Minibinder design against a PPC domain-containing protein

Target sequence: MKTLEHGGASQVVIVALEPGEMLLESIREAVAARDIRNGVVVSGIGTLKTCRMHYITHTDFPPEDAFFTVRGPLELVSVSGIIADGQPHLHITVSEGEDQVWAGHLEPESEVAYLAEIAILVFNALEMTRRKDPRRKVSLLGPKG

Starting binder sequence: MVKIFIVVTVRDEDLAKARAAVEEAVDEVRANPDDPFGRKTFTIDVDDIRVVAYPKKGDIRVLVYPADHH

Co-folded model of the target and the binder:
Amino acid sequence: MKTLEHGGASQVVIVALEPGEMLLESIREAVAARDIRNGVVVSGIGTLKTCRMHYITHTDFPPEDAFFTVRGPLELVSVSGIIADGQPHLHITVSEGEDQVWAGHLEPESEVAYLAEIAILVFNALEMTRRKDPRRKVSLLGPKG
Amino acid sequence: MVKIFIVVTVRDEDLAKARAAVEEAVDEVRANPDDPFGRKTFTIDVDDIRVVAYPKKGDIRVLVYPADHH
């Protein structure tokens, strides 16, 4: 187990997306443009026309992912995850109608329907990165220094 | 005139490996303009590098970043 602590001031960045904008791509543009190195996406809500994500197919090492796309009117229930070394790692939950829910790792090719609203907390005093374990092929969060 | 905007968040040595993929992804976006049934984003992986290209307001955007799952 590792614990990483931020005790300093934080900024809030709001990303407001319009119809037809791409969810992950736009978040990555905003993170890069504002030089957000370390932070957390604490909230993401809105609506999507399509959502592309992946999930794990087993729990052995190395991991294996399967990808899928949901088409249709979707509620974006949540987007959340950690930004480390300028790289967001985000999971997403979407719903359709009264009883269908999908969740997984957010991928490119997820298109905003009416709007999306994303809130990012920026940590200016915490330096994080992800390092790949070459034997297990898993990237793990840790201190940059 | 269509402008290409490239956002790079990988190291220079990794970017060199992805140069051909950037050109290919841009070409895919150009080949599929404003198609209401076409793909808007094209993704190409080269080793642990992800290249993503997509149209925005008549221009082409490209992201080059480390693949974020393993």

All structures and outcomes described here were predicted by computation, and none was measured in an experiment.

1. Changing K to I at position 40 and D to P at position 68 reduced predicted binding. These binder loop residues had formed salt bridges with target E111 and R28, respectively. I40 still lay against target M22 and P68 rested on target H105, but neither could pair with a charge. The lost bridges were a plausible cause, though the two changes could not be separated.

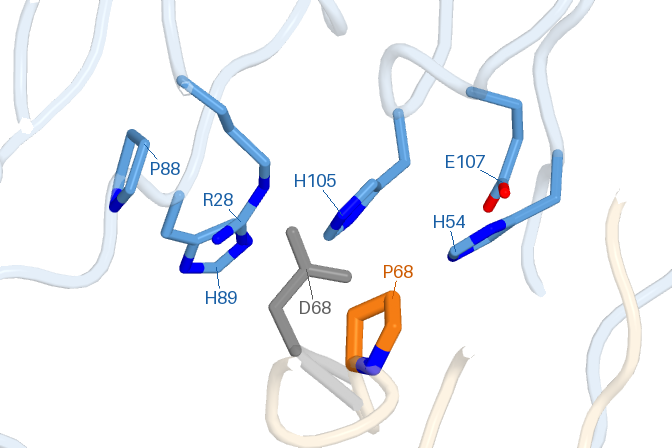
D to P at position 68, with the old side chain gray, the new one orange and target residues, including R28 and H105, blue. Dashes in these pictures mark polar contacts in a single prediction; only those that persist from model to model count as bonds in the text.

2. With R changed to Y at position 50, the design ranked far lower than the parent sequence. R50, on the binder's third strand, had made a salt bridge with target E107, which neutral tyrosine cannot form. The variant could not be placed reliably on the target, so its contacts offered no explanation for the size of the drop.

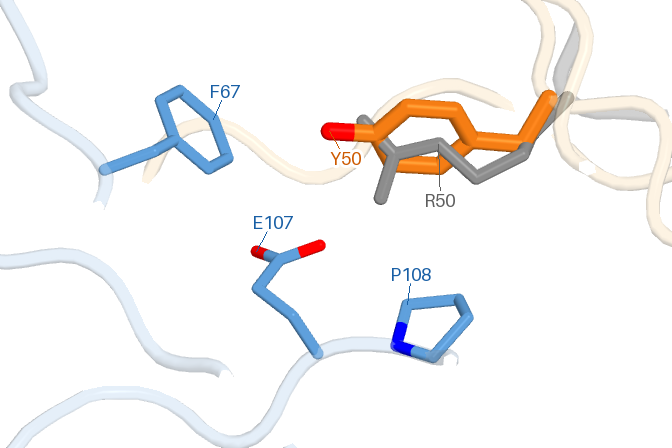
R to Y at position 50, with target F67, E107 and P108.

3. This round changed L to F at position 63, P to H at position 66 and H to V at position 70, and the design ranked lower. On the fourth strand, F63 lay against target R28 and E29 instead of E25 and R28. H66 lost proline's contact with target Q87, and binder T9 lost its backbone hydrogen bond to the same residue. New contacts, including those of terminal V70 with target I56, P63 and H89, apparently did not compensate.

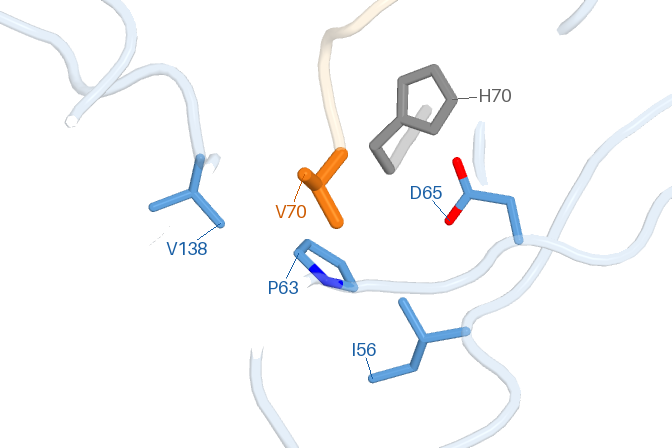
H to V at position 70, with target I56, P63 and D65, the old binder overlaid on the new pose.

4. Predicted binding was greatly reduced by R to K at position 39 together with Y to L at position 65. Binder loop residue R39 had paired with target E109, and Y65 on the fourth strand had rested against target R28. Lysine kept the charge but lacked arginine's broad hydrogen-bonding group, while leucine removed an aromatic face suited to arginine. No dependable pose emerged to show which mattered.

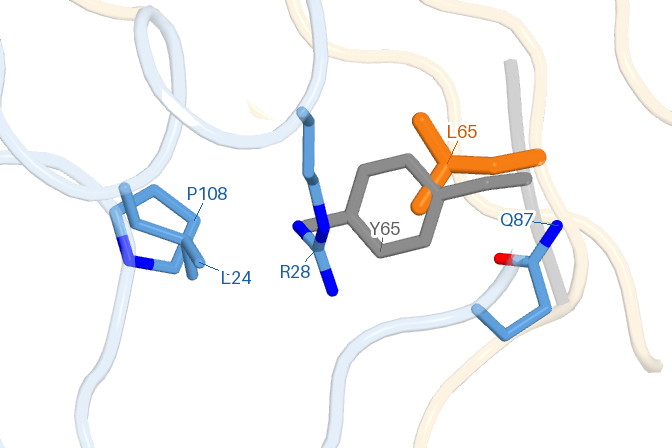
Y to L at position 65, with target L24, R28 and Q87.

5. A single change, T to K at position 41, was predicted to diminish binding sharply. T41, in a binder loop, had touched target E25 and E109 and hydrogen-bonded to E25. Lysine might seem a good match for two glutamates, but the variant's placement was uncertain. Its long side chain may have lacked room.

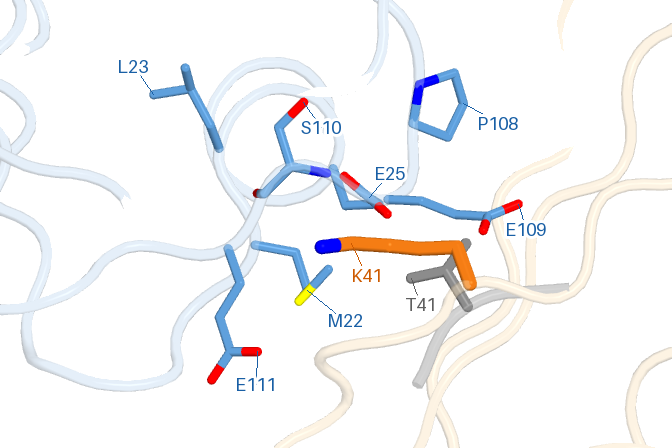
T to K at position 41, overlaid on the earlier pose, with target E25, P108 and E109.

6. The design carrying D to N at position 48, L to P at position 63 and Y to S at position 65 ranked far lower. Binder loop residue D48 had formed a salt bridge with target K132, while L63 and Y65 had both contacted target R28. The variant had no reliable pose. Lost charge, lost packing and a proline disturbing the fourth strand could all have contributed.

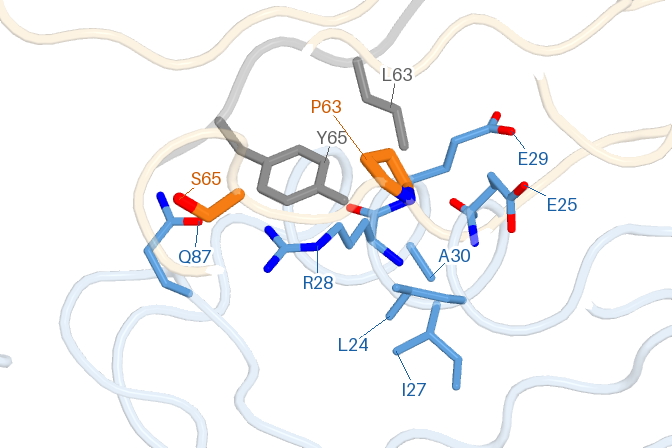
Y to S at position 65 and L to P at position 63, overlaid on the earlier pose, with target E25 and R28.

7. Changing R to G at position 50, Y to R at position 54 and Y to M at position 65 greatly reduced predicted binding. The original strand residues had engaged target E107, the E25 and E29 pair, and R28, respectively. The new contacts could not be established. Two aromatic rings and a salt bridge went at once, and glycine may also have loosened the third strand.

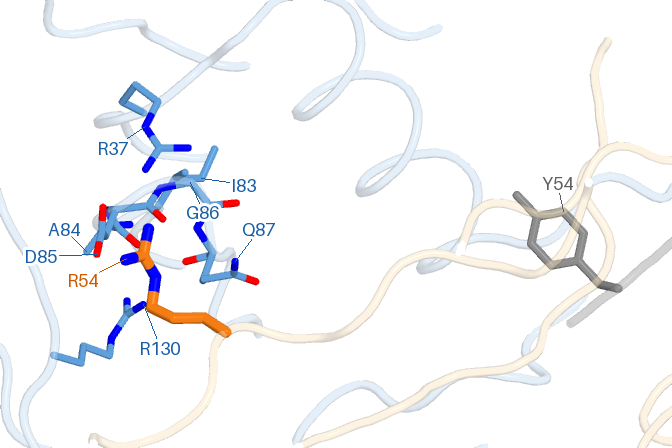
Y to R at position 54, overlaid on the earlier pose, with target R37, D85 and Q87.

8. Y to R at position 54, R to E at position 61 and P to Q at position 66 together ranked far lower. Binder Y54 and R61, on neighboring strands, had both bonded to target E29, and P66 had touched target Q87. The modelled complex was unreliable, but charge repulsion between binder E61 and target E29 was one possible contributor.

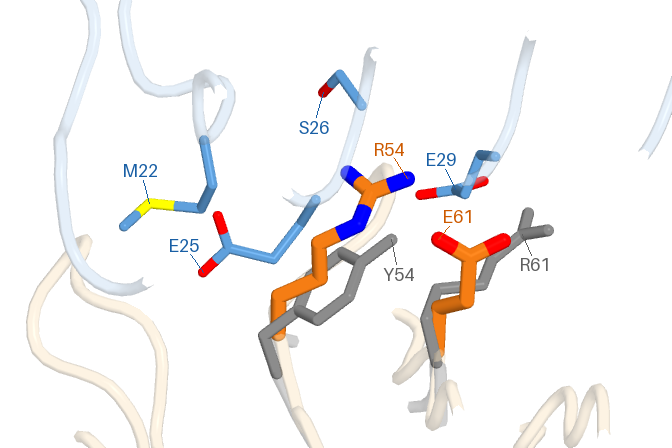
Y to R at position 54 and R to E at position 61, overlaid on the earlier pose, with target E25 and E29.

9. Predicted binding was essentially unchanged by A to S at position 20 and H to R at position 69. Position 20, in the binder's helix, made no consistent target contact with either side chain. Near the chain end, H69 had only grazed target H105, whereas R69 formed a salt bridge with target D65 and lay against F67. These contacts brought no evident gain, and the starting design remained the parent sequence.

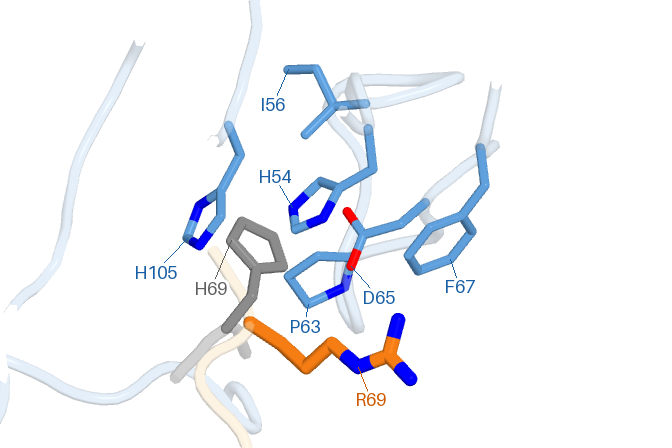
H to R at position 69, with target D65, F67 and H105.

10. On its own, K to P at position 40 ranked lower. Lysine had suited this loop site, offering a hydrocarbon stem to target M22 and a positive tip to target E111. Proline kept neither contact, and binder V52 and R61 also lost their hold on target E25 and E29, respectively. New hydrogen bonds from binder H70 to target H91 and H105 were apparently too little to offset this.

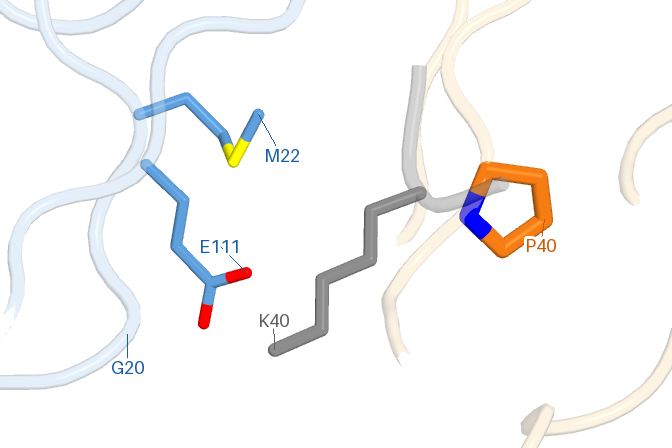
K to P at position 40, with target G20, M22 and E111.

11. Combining K to V at position 40, P to A at position 66 and H to Q at position 70 was predicted to diminish binding. The change at 40 again removed the partner of target E111. Binder P66 had contacted target Q87, while H70 had only brushed target P63. The result fitted the earlier losses of K40, although an uncertain pose and simultaneous changes left the cause open.

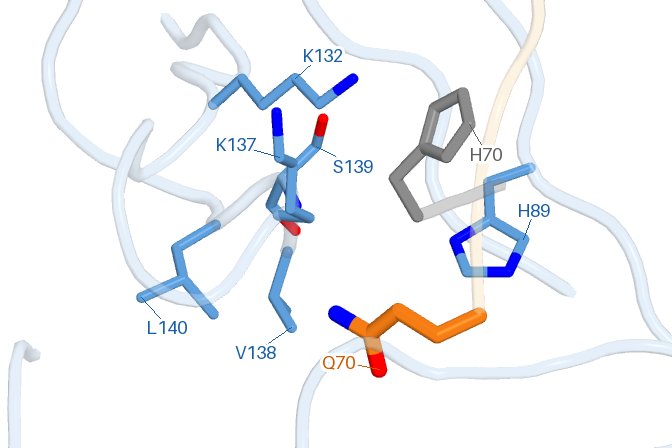
H to Q at position 70, overlaid on the earlier pose, with target H89, K137 and S139.

12. With Y changed to F at position 54, the design ranked about level with the parent sequence, which was retained. The third-strand ring stayed against target E25 but lost its hydrogen bond and packing with target E29. The tyrosine hydroxyl therefore seemed to contribute little.

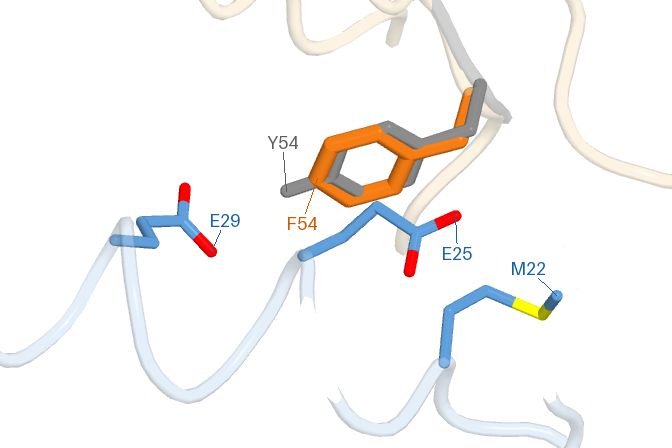
Y to F at position 54, with target M22, E25 and E29.

13. Pairing Y to F at position 54 with R to H at position 61 improved predicted binding. On the fourth strand, H61 replaced the salt bridge to target E29 with a hydrogen bond and close packing, while F54 lay against target E25 and E29. Since F54 alone had been neutral, the gain probably came from H61, by itself or with F54. Compact rings may fit well against this target helix. Both changes entered the parent sequence.

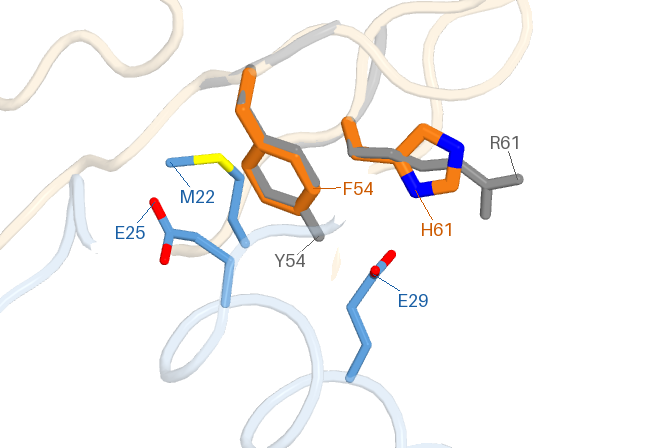
Y to F at position 54 and R to H at position 61, with target M22, E25 and E29.

14. After T to R at position 9, F to Q at position 54 and L to N at position 63, the design ranked far lower than the new parent sequence. Binder loop residue T9 had hydrogen-bonded to target Q87, and F54 and L63 had together covered target E25, R28 and E29. No trustworthy pose resulted. Polar amides may have been poor substitutes for nonpolar groups lying along the stems of those charged residues.

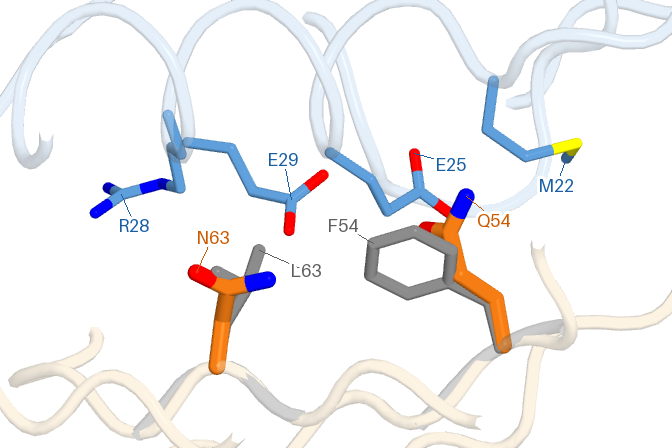
F to Q at position 54 and L to N at position 63, overlaid on the earlier pose, with target E25, R28 and E29.

15. Predicted binding was much reduced by V to L at position 7 and K to V at position 56. V7, on the first strand, had only just reached target A32, and K56, on the third, had formed a salt bridge with target E29. Losing that charge pair was a plausible cause, but it was not tested alone and the variant's placement was doubtful.

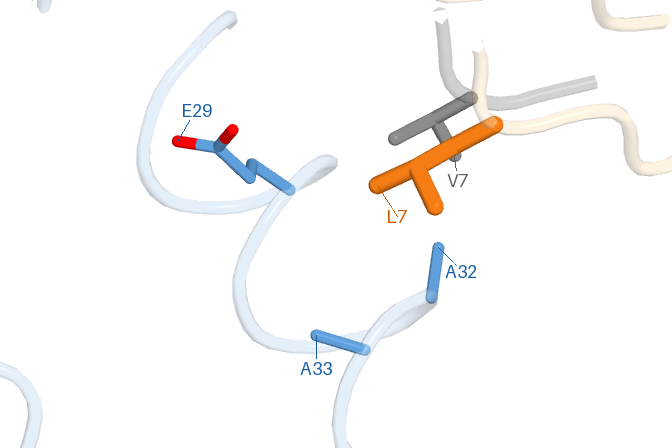
V to L at position 7, with target E29, A32 and A33.

16. This round changed R to E at position 50, L to F at position 63 and D to E at position 68, and the design ranked far lower. Binder R50 had paired with target E107, L63 had lain against target E25 and R28, and D68 only skimmed target S139 in this parent sequence. Reversing the charge opposite E107 could have caused repulsion, though no reliable pose was available to support this.

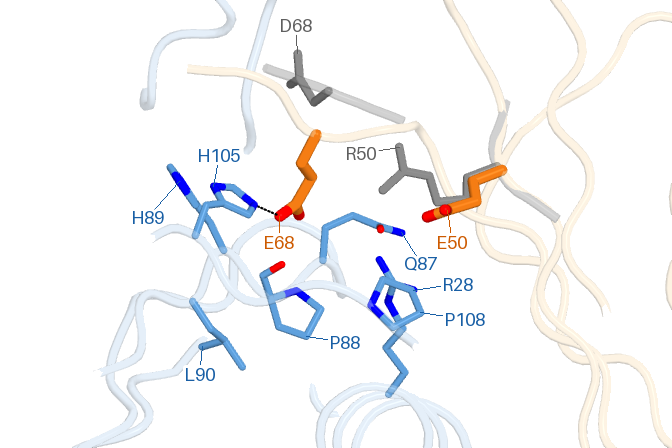
D to E at position 68 and R to E at position 50, with target R28, H89, H105 and P108.

17. T to A at position 41 was predicted to boost binding. Alanine gave up the hydrogen bond to target E25 but stayed against target E109. Nearby, binder T43 gained hydrogen bonds to E109, and binder R50 settled against target P108. Taken with the lysine result, this suggested that a small side chain let the region sit closer to the target loop. A41 was carried forward.

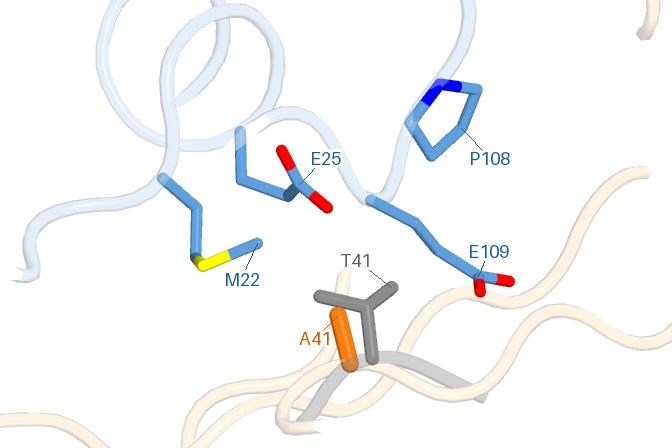
T to A at position 41, with target E25, P108 and E109.

18. Changing R to W at position 39, K to I at position 56 and Y to F at position 65 sharply reduced predicted binding. The first two changes removed the positive partners of target E109 and E29, while the third kept the ring that had met target R28. The lost salt bridges seemed the likelier cause, but the new contacts could not be determined.

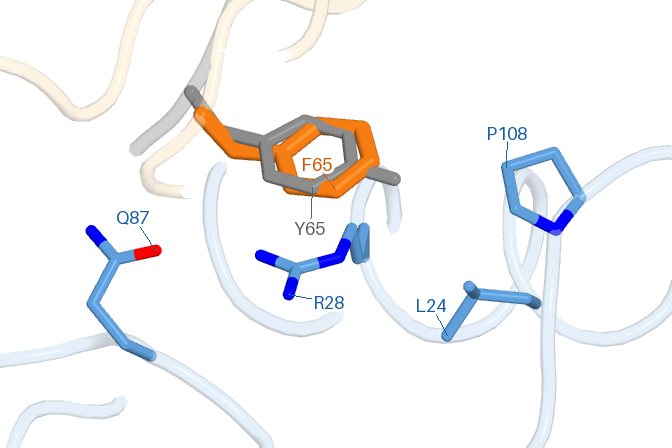
Y to F at position 65, with target L24, R28 and Q87.

19. With V to L at position 7, R to Y at position 50 and D to N at position 68, the design ranked higher. The longer L7 reached target E29 and A32. Y50 traded the salt bridge with target E107 for a hydrogen bond and lay against E107 and P108, and binder T43 also gained contact with P108. N68 made only glancing contacts, whereas D68 had hydrogen-bonded to target H105. No single change could be credited, and all three were kept. The contrast with round 2 suggested that the effect of Y50 depended on the surrounding sequence.

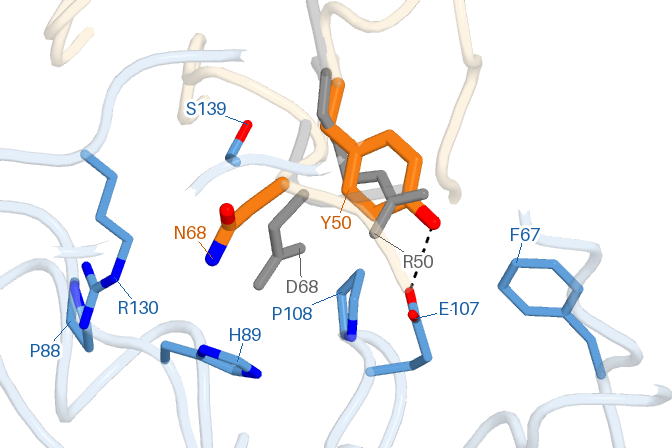
D to N at position 68 and R to Y at position 50, with target H89, E107 and P108.

The design from round 19 was the best overall and ranked far higher than the start, with a confidently predicted interface. Its new residues were L7, A41, Y50, F54, H61 and N68.

Final binder sequence: MVKIFILVTVRDEDLAKARAAVEEAVDEVRANPDDPFGRKAFTIDVDDIYVVAFPKKGDIHVLVYPANHH

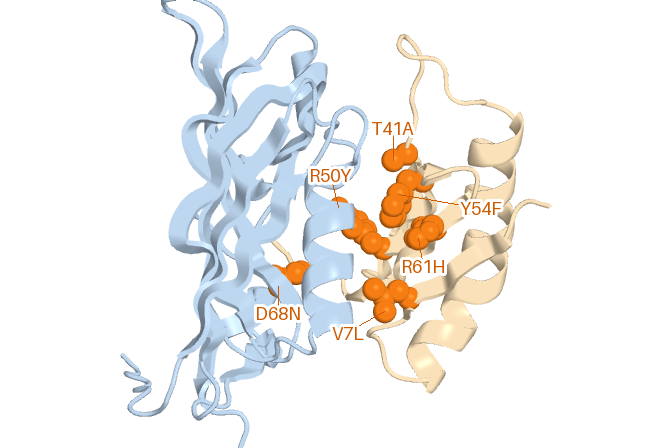
The final complex, with the target pale blue, the binder pale orange and side chains that differ from the start as orange spheres.

The predictions favored a binder sheet that covered the target helix at E25, R28, E29 and A32 with nonpolar or ring-shaped side chains. Binder L7, V52, F54, L63 and Y65 supplied that surface, and H61 added a hydrogen bond to target E29. Against the target loop from E107 to E109, they favored a small residue at binder position 41, with T43 providing hydrogen bonds. Tyrosine at position 50 was accepted there only in the company of other changes.

Around this core, the favored designs kept positive side chains at binder positions 39, 40 and 56, facing target E109, E111 and E29. They also kept binder D48 opposite target K132, and binder T9 and P66 against target Q87, though of these surrounding positions only 40 was changed alone. Extra contacts from the binder's last two residues brought no evident benefit. The predictions argued against replacing K40 or putting lysine at position 41. Less directly, because the changes came in groups, they also argued against removing the charges at 39 and 56, placing acids at 50 or 61, and putting polar residues or proline into the nonpolar face of the sheet.